# Mutations of a nanobody against a bacterial DUF4242 domain

A glycine just beyond the end of a helix marks the site studied here, on a bacterial DUF4242 domain-containing protein. Lacking a side chain, it leaves its backbone accessible beside leucine, proline and alanine residues, with charged groups at the margins.

Target sequence: MRGTISSDGEISMPRYLVTRTLPPLSQEQLAAVGKSVVATCDRMGMQWVRSHITSDGKRSFCEFEAPSAEACRKHAEAAGLPVDEVIAIGAEIGPDQFR

Starting nanobody: QVQLQESGGGLVQAGGSLRLSCAGSGRITDDFVMAWFRQAPGKEREFVSSIFLSAGLPVYRDSVKGRFTIARDNAANAVYLQMNSLKPEDTAVYYCAAIDTTDGEKYWGQGTQVTVSS

Here is the predicted structure of the unmutated complex.
Amino acid sequence: MRGTISSDGEISMPRYLVTRTLPPLSQEQLAAVGKSVVATCDRMGMQWVRSHITSDGKRSFCEFEAPSAEACRKHAEAAGLPVDEVIAIGAEIGPDQFR
Amino acid sequence: QVQLQESGGGLVQAGGSLRLSCAGSGRITDDFVMAWFRQAPGKEREFVSSIFLSAGLPVYRDSVKGRFTIARDNAANAVYLQMNSLKPEDTAVYYCAAIDTTDGEKYWGQGTQVTVSS
Repeated sequence: MRGTISSDGEISMPRYLVTRTLPPLSQEQLAAVGKSVVATCDRMGMQWVRSHITSDGKRSFCEFEAPSAEACRKHAEAAGLPVDEVIAIGAEIGPDQFR
Repeated sequence: QVQLQESGGGLVQAGGSLRLSCAGSGRITDDFVMAWFRQAPGKEREFVSSIFLSAGLPVYRDSVKGRFTIARDNAANAVYLQMNSLKPEDTAVYYCAAIDTTDGEKYWGQGTQVTVSS
């Protein structure tokens, strides 16, 4: 599975939102998890875009560029992390697009 | 260089318990994640549980939550998987894995057979 080459020559893979349930993490625990996510992305040719973590710390919404939903599930397994859902993202919009 | 050896597998009746152990040799630092995977005949290997060593954070697949417990032996390069309320669906070869979170390298044990009879 390969991403789409953008107009500026960069490869743009499909984007996915991976949701997870974890206990609230200390700063040290978040660092350990983040290191694992980054290293696993590097080995699999995926890109971690950003994550949002709920205010109670129990849910995370992690955005990745990846060739498929299955790649995201395999990434989570290789990184040692759970997955609730892998949701394909069709569009990203924001206020700058409407000014 | 990391080598892993699983032990504790065997034959058990449904509803029973087993404790798997994974002994590591070589350099396993707190930057590692220790994990258990399993593979049943004719199926792909699947994640079971992991523990982030630096943080003591256990992680479980949904189907084993509440039945399985992963824990680190603080005095050794070892992790355990306590498996309670075993079901025939848990029958598989169980593999220990060590994941170096600094570079993503994975190391595998040779596996231990768990067979749950009804």

Residues are numbered sequentially along each chain, not by an antibody scheme. All structures and effects on binding were inferred by computation, and none was observed experimentally.

Initially, the nanobody's second complementarity-determining region (CDR2) covered the target's nonpolar patch, while CDR1, CDR3 and the framework made peripheral salt bridges. Each step modified the best design so far.

## Step 1: aspartate 103 to leucine

Mutating aspartate 103 to leucine in CDR3 left the ranking essentially unchanged. The aspartate had only grazed the target's Ala39 and Arg43, and leucine found no lasting partner. The binder's Glu105 lost its salt bridge to Arg43 without evident cost. The starting design was retained.

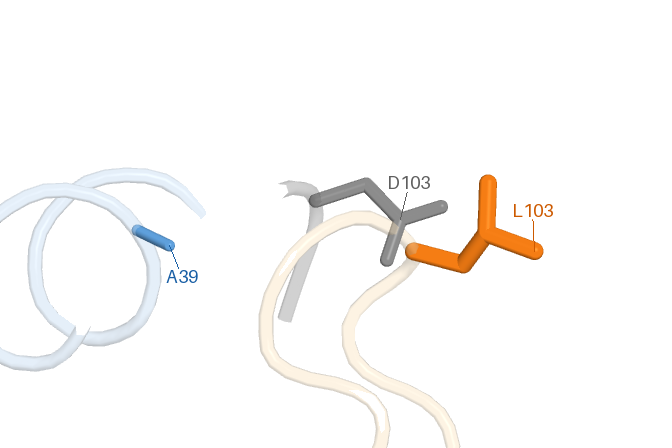
Aspartate 103 to leucine near Ala39, with the old side chain gray, the new one orange and target residues blue. The close-ups each come from a single predicted structure, whose polar contacts are dashed; the text goes by what most predictions agree on, which may be fewer bonds.

## Step 2: glycine 104 to glutamine

Changing glycine 104 to glutamine in CDR3 was predicted to diminish binding. The glycine backbone had hydrogen-bonded to the target's Arg43, whereas the variant could not be placed reliably. A long side chain may have crowded this close approach.

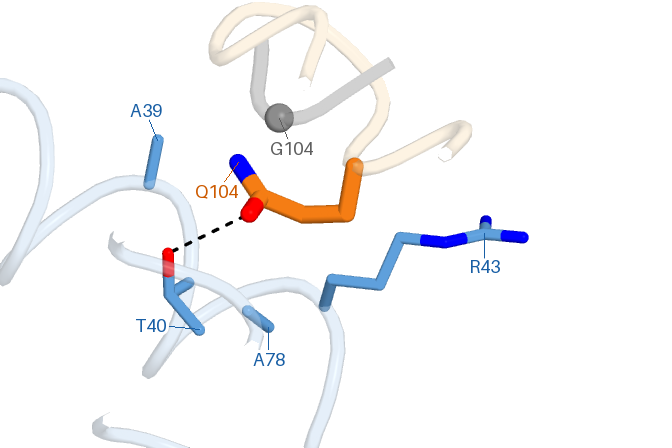
Glycine 104 to glutamine, with the target's Ala39, Thr40, Arg43 and Ala78.

## Step 3: serine 54 to glycine and leucine 57 to isoleucine

Two CDR2 mutations, serine 54 to glycine and leucine 57 to isoleucine, together ranked far lower. Ser54 had brushed the target's Glu28 and Ala32, and Leu57 had rested on Pro23 and Leu25. No dependable complex emerged, so added flexibility and altered branching both remained possible causes.

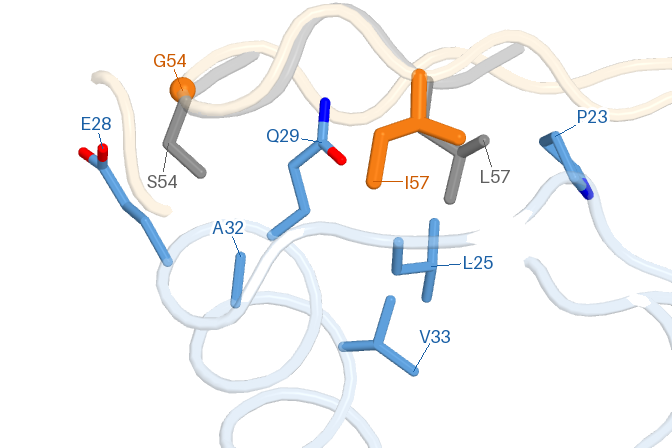
Serine 54 to glycine and leucine 57 to isoleucine, near the target's Pro23, Leu25, Glu28 and Ala32.

## Step 4: alanine 55 to lysine

Predicted binding fell sharply on mutating alanine 55 to lysine. This CDR2 alanine had lain against the target's Gln29 and hydrogen-bonded to it through the backbone. The variant's position was uncertain, but lysine was perhaps too long for so snug a contact.

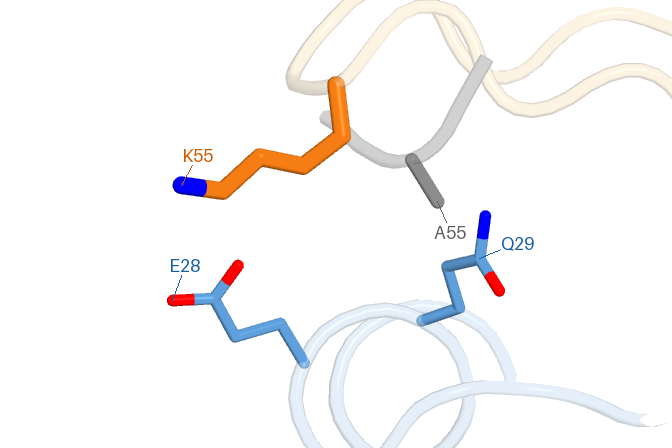
Alanine 55 to lysine, beside the target's Glu28 and Gln29.

## Step 5: serine 50 to aspartate and glycine 104 to arginine

Combining serine 50 to aspartate in CDR2 with glycine 104 to arginine in CDR3 ranked much lower. The original residues had hydrogen-bonded to the target's Gly80 backbone and Arg43, respectively, and the variant had no credible binding arrangement. Either burying a carboxylate or bringing two arginines together could have been responsible.

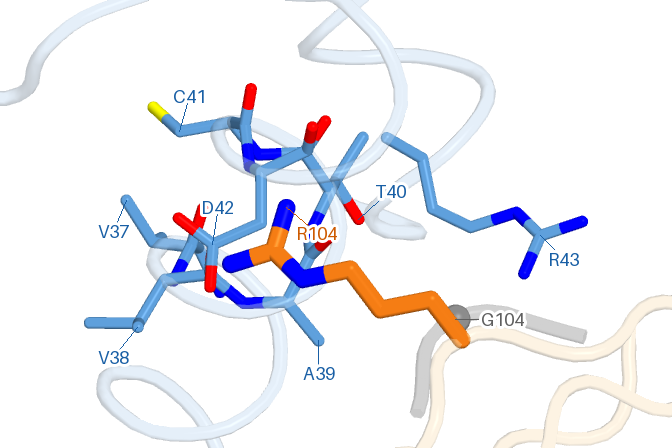
Glycine 104 to arginine, overlaid on the earlier design's pose beside target residues Val37 to Arg43.

## Step 6: valine 59 to proline

Mutation of valine 59 to proline in CDR2 was predicted to diminish binding greatly. Valine had contacted the target's Leu81 and Pro82, but the variant's placement was unreliable. Proline restricts the backbone and lacks an amide hydrogen, so it may have distorted this segment.

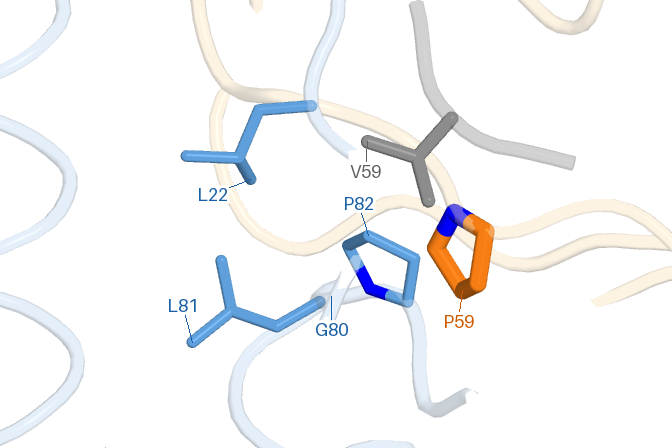
Valine 59 to proline, with the target's Leu22, Gly80, Leu81 and Pro82.

## Step 7: serine 50 to asparagine

With serine 50 changed to asparagine, the design ranked far lower. The small hydroxyl had reached the backbone of the target's Gly80, where a bulkier amide may not have fitted. No trustworthy complex was available to confirm this.

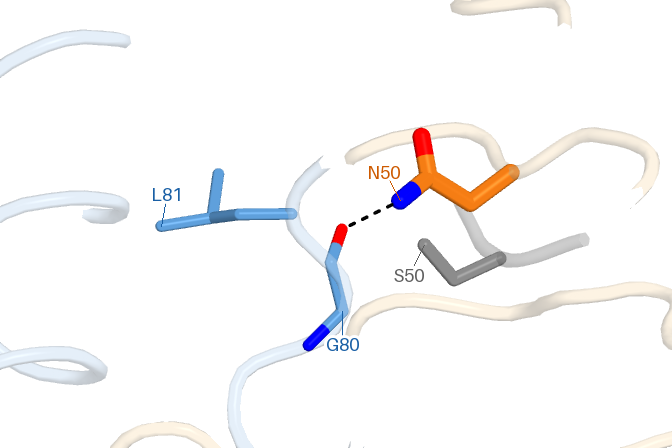
Serine 50 to asparagine, facing the target's Gly80 and Leu81.

## Step 8: proline 58 to threonine

Changing proline 58 to threonine in CDR2 was predicted to boost binding. Neither residue touched the target consistently, although the binder's Lys106 gained contact with the target's Ala78. The benefit was presumably indirect, perhaps through a less constrained backbone. This variant became the best design so far.

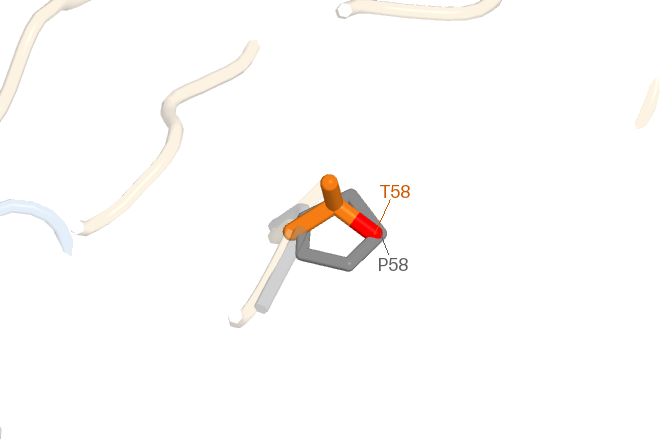
Proline 58 to threonine, with no target residue near enough to be drawn.

## Step 9: valine 59 to isoleucine and threonine 101 to serine

Pairing valine 59 to isoleucine in CDR2 with threonine 101 to serine in CDR3 ranked far higher. Isoleucine presented more nonpolar surface to the target's Leu22 and Pro82, which valine had by then also contacted. Serine kept threonine's contact with the target's Ser36 but not with Lys35.

The binder's framework Phe47 gained Leu81 and Pro82 as partners, while its Ser50 and Phe52 stopped packing against Gly80, and its Arg45 approached the target's similarly charged Lys74. The interface may have settled into a better nonpolar fit, though neither mutation could be credited alone. Both were carried forward.

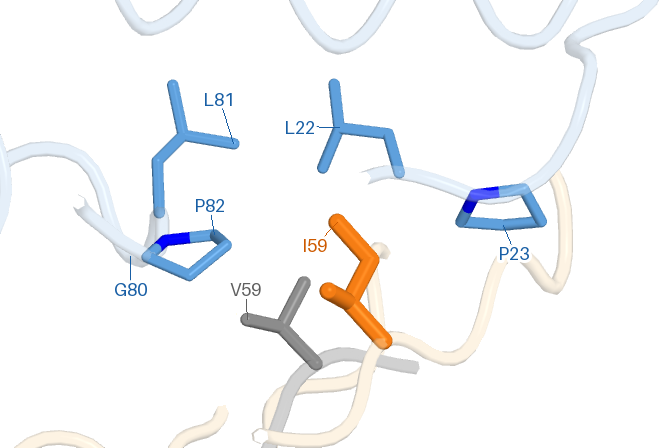
Valine 59 to isoleucine, among the target's Leu22, Pro23, Leu81 and Pro82.

## Step 10: glycine 104 to phenylalanine

Mutating glycine 104 to phenylalanine ranked below the best design so far. Glycine now only skimmed the target's Ala39, Thr40 and Arg43, whereas the ring lay on Ser36 and Ala39. However, the binder lost the Asp31 salt bridge to Lys35 and the Ile99 contact with Ala78, suggesting that the bulk displaced other parts of the interface.

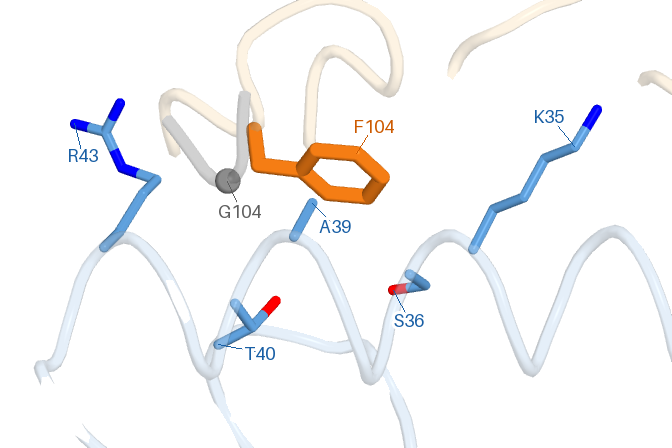
Glycine 104 to phenylalanine, along the target's Lys35, Ser36, Ala39, Thr40 and Arg43.

## Step 11: phenylalanine 52 to histidine

A large drop in predicted binding followed the mutation of phenylalanine 52 to histidine. This CDR2 residue had bridged the target's Ala32, Val33 and Leu81, but histidine reached only Val33. The smaller, polar ring probably suited this hydrophobic surface poorly.

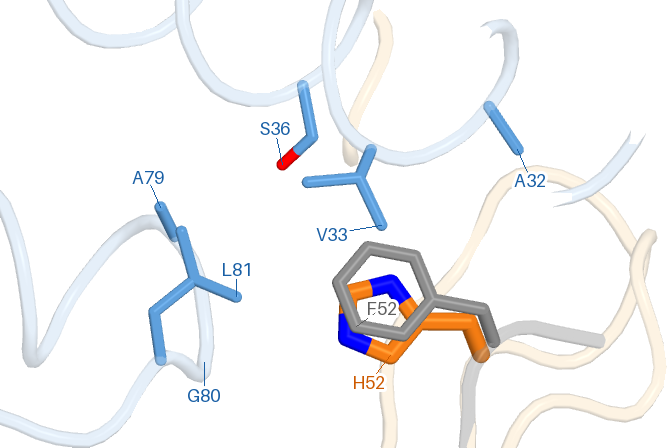
Phenylalanine 52 to histidine, facing the target's Ala32, Val33 and Leu81.

## Step 12: glycine 56 to asparagine and leucine 57 to phenylalanine

Together, glycine 56 to asparagine and leucine 57 to phenylalanine in CDR2 ranked lower. Asparagine lost glycine's faint contact with the target's Gln29, while phenylalanine kept leucine's partners, Leu25 and Gln29, and added Val33. The contacts did not explain the decline, and either mutation may have strained the loop.

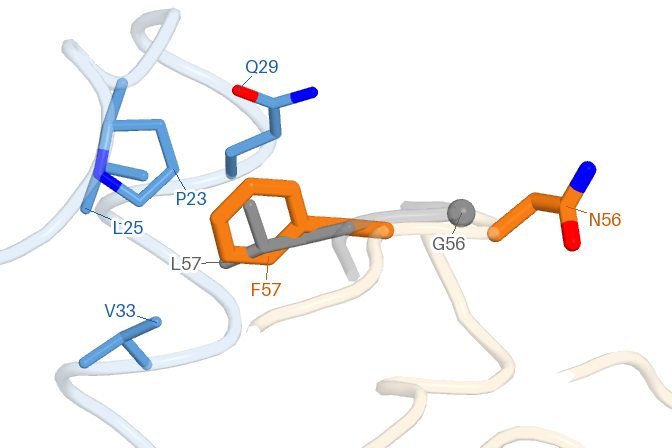
Glycine 56 to asparagine and leucine 57 to phenylalanine, near the target's Leu25, Gln29 and Val33.

## Step 13: isoleucine 99 to tryptophan

Changing isoleucine 99 to tryptophan in CDR3 was predicted to diminish binding severely. Isoleucine had touched the target's Ala78, and the indole extended over Ala79 and Gly80 as well. Yet the binder's Phe47 lost Leu81 and Pro82, and its Asp62 neared the target's likewise negative Asp84. The large ring may have levered the framework out of position.

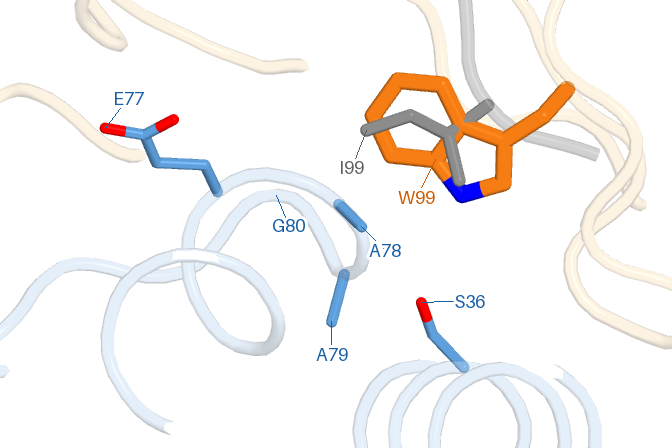
Isoleucine 99 to tryptophan, over the target's Ala78, Ala79 and Gly80.

## Step 14: phenylalanine 52 to alanine and leucine 57 to proline

The design combining phenylalanine 52 to alanine with leucine 57 to proline ranked much lower. Alanine scarcely reached the target's Ala32 and lost Val33 and Leu81, whereas proline preserved the contacts with Leu25 and Gln29. The binder's Lys106 also lost a salt bridge to Glu77. Removing the ring was a plausible cause, given step 11, but proline may have contributed.

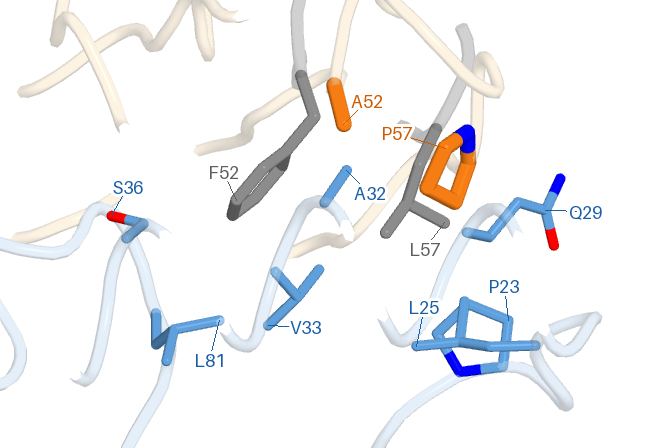
Phenylalanine 52 to alanine and leucine 57 to proline, with the target's Leu25, Gln29, Ala32, Val33 and Leu81.

## Step 15: glycine 104 to alanine

Mutating glycine 104 to alanine made no appreciable difference to predicted binding. The methyl group firmed up glycine's glancing contacts with the target's Thr40 and Arg43, while the binder's Glu105 stopped packing against Arg43. The position apparently tolerated a small side chain, but glycine was retained.

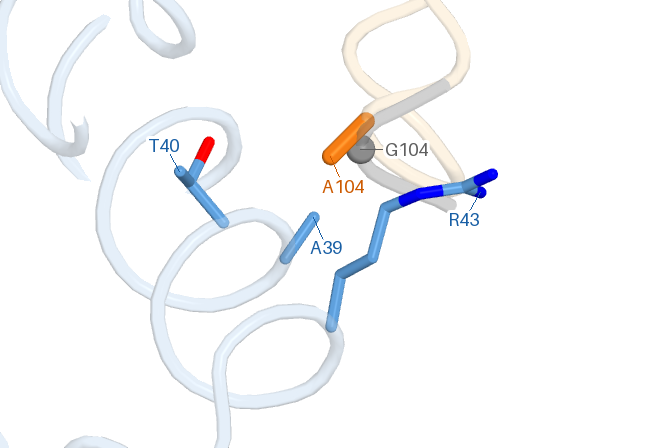
Glycine 104 to alanine, beside the target's Ala39, Thr40 and Arg43.

## Step 16: serine 50 to asparagine

Introduced into the current background, serine 50 to asparagine ranked far lower. Asparagine kept the hydrogen bond to the target's Gly80 backbone, so the contacts offered no clear explanation. Taken with step 7, the result suggested that size or geometry mattered beyond the bond itself.

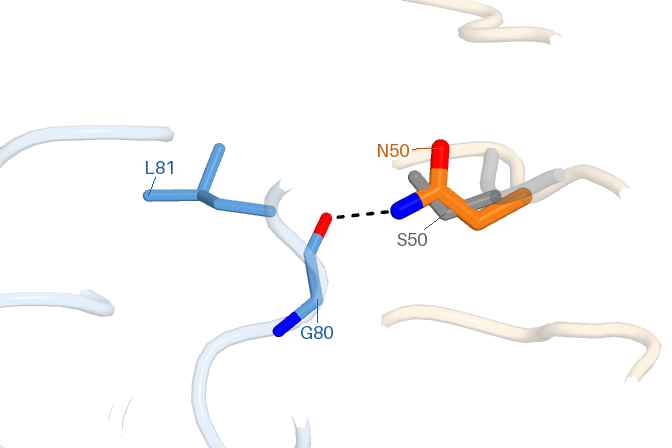
Serine 50 to asparagine, next to the target's Gly80 and Leu81.

## Step 17: lysine 106 to asparagine

Changing lysine 106 to asparagine in CDR3 was predicted to boost binding. Lysine had formed a salt bridge with the target's Glu77 and touched Ala78. Asparagine gave up the bridge, stayed against Ala78 and hydrogen-bonded to its backbone. A short amide may have suited the exposed helix end better than a flexible charged chain, and the mutation was kept.

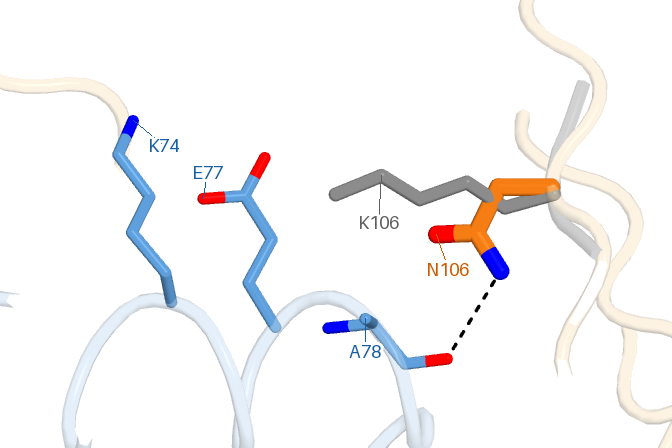
Lysine 106 to asparagine, with the target's Lys74, Glu77 and Ala78.

## The resulting design

The best design overall combined proline 58 to threonine, valine 59 to isoleucine, threonine 101 to serine and lysine 106 to asparagine. It ranked far above the start, and its interface was modelled with confidence.

Final nanobody: QVQLQESGGGLVQAGGSLRLSCAGSGRITDDFVMAWFRQAPGKEREFVSSIFLSAGLTIYRDSVKGRFTIARDNAANAVYLQMNSLKPEDTAVYYCAAIDSTDGENYWGQGTQVTVSS

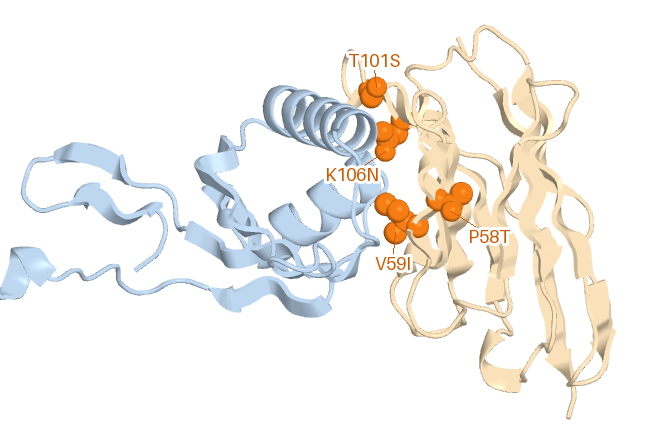
The final complex, with the target pale blue, the binder pale orange and the mutated side chains as orange spheres.

## What the target wants from a binder

The predictions favored a closely fitted hydrophobic core. The binder's Phe52 spanned the target's Ala32, Val33 and Leu81, Phe47 covered Gly80 to Pro82, Leu57 met Leu25 and Gln29, and Ile59 met Leu22 and Pro82. Ile99 supplied moderate bulk over Ala78 and Ala79.

Compact polar residues were favored against the target's backbone, namely Ser50 at Gly80 and Asn106 at Ala78. Small residues suited binder positions 55 and 104, and Ser101 succeeded in combination with Ile59. At the rim, the binder's Asp31, Arg45 and Glu105 paired with Lys35, Glu77 and Arg43, although none was mutated directly.

The predictions argued against proline at binder positions 58 and 59, asparagine at 50, histidine at 52, lysine at 55, tryptophan at 99 and large side chains at 104. Added contacts were generally unhelpful when they came at the expense of the existing fit.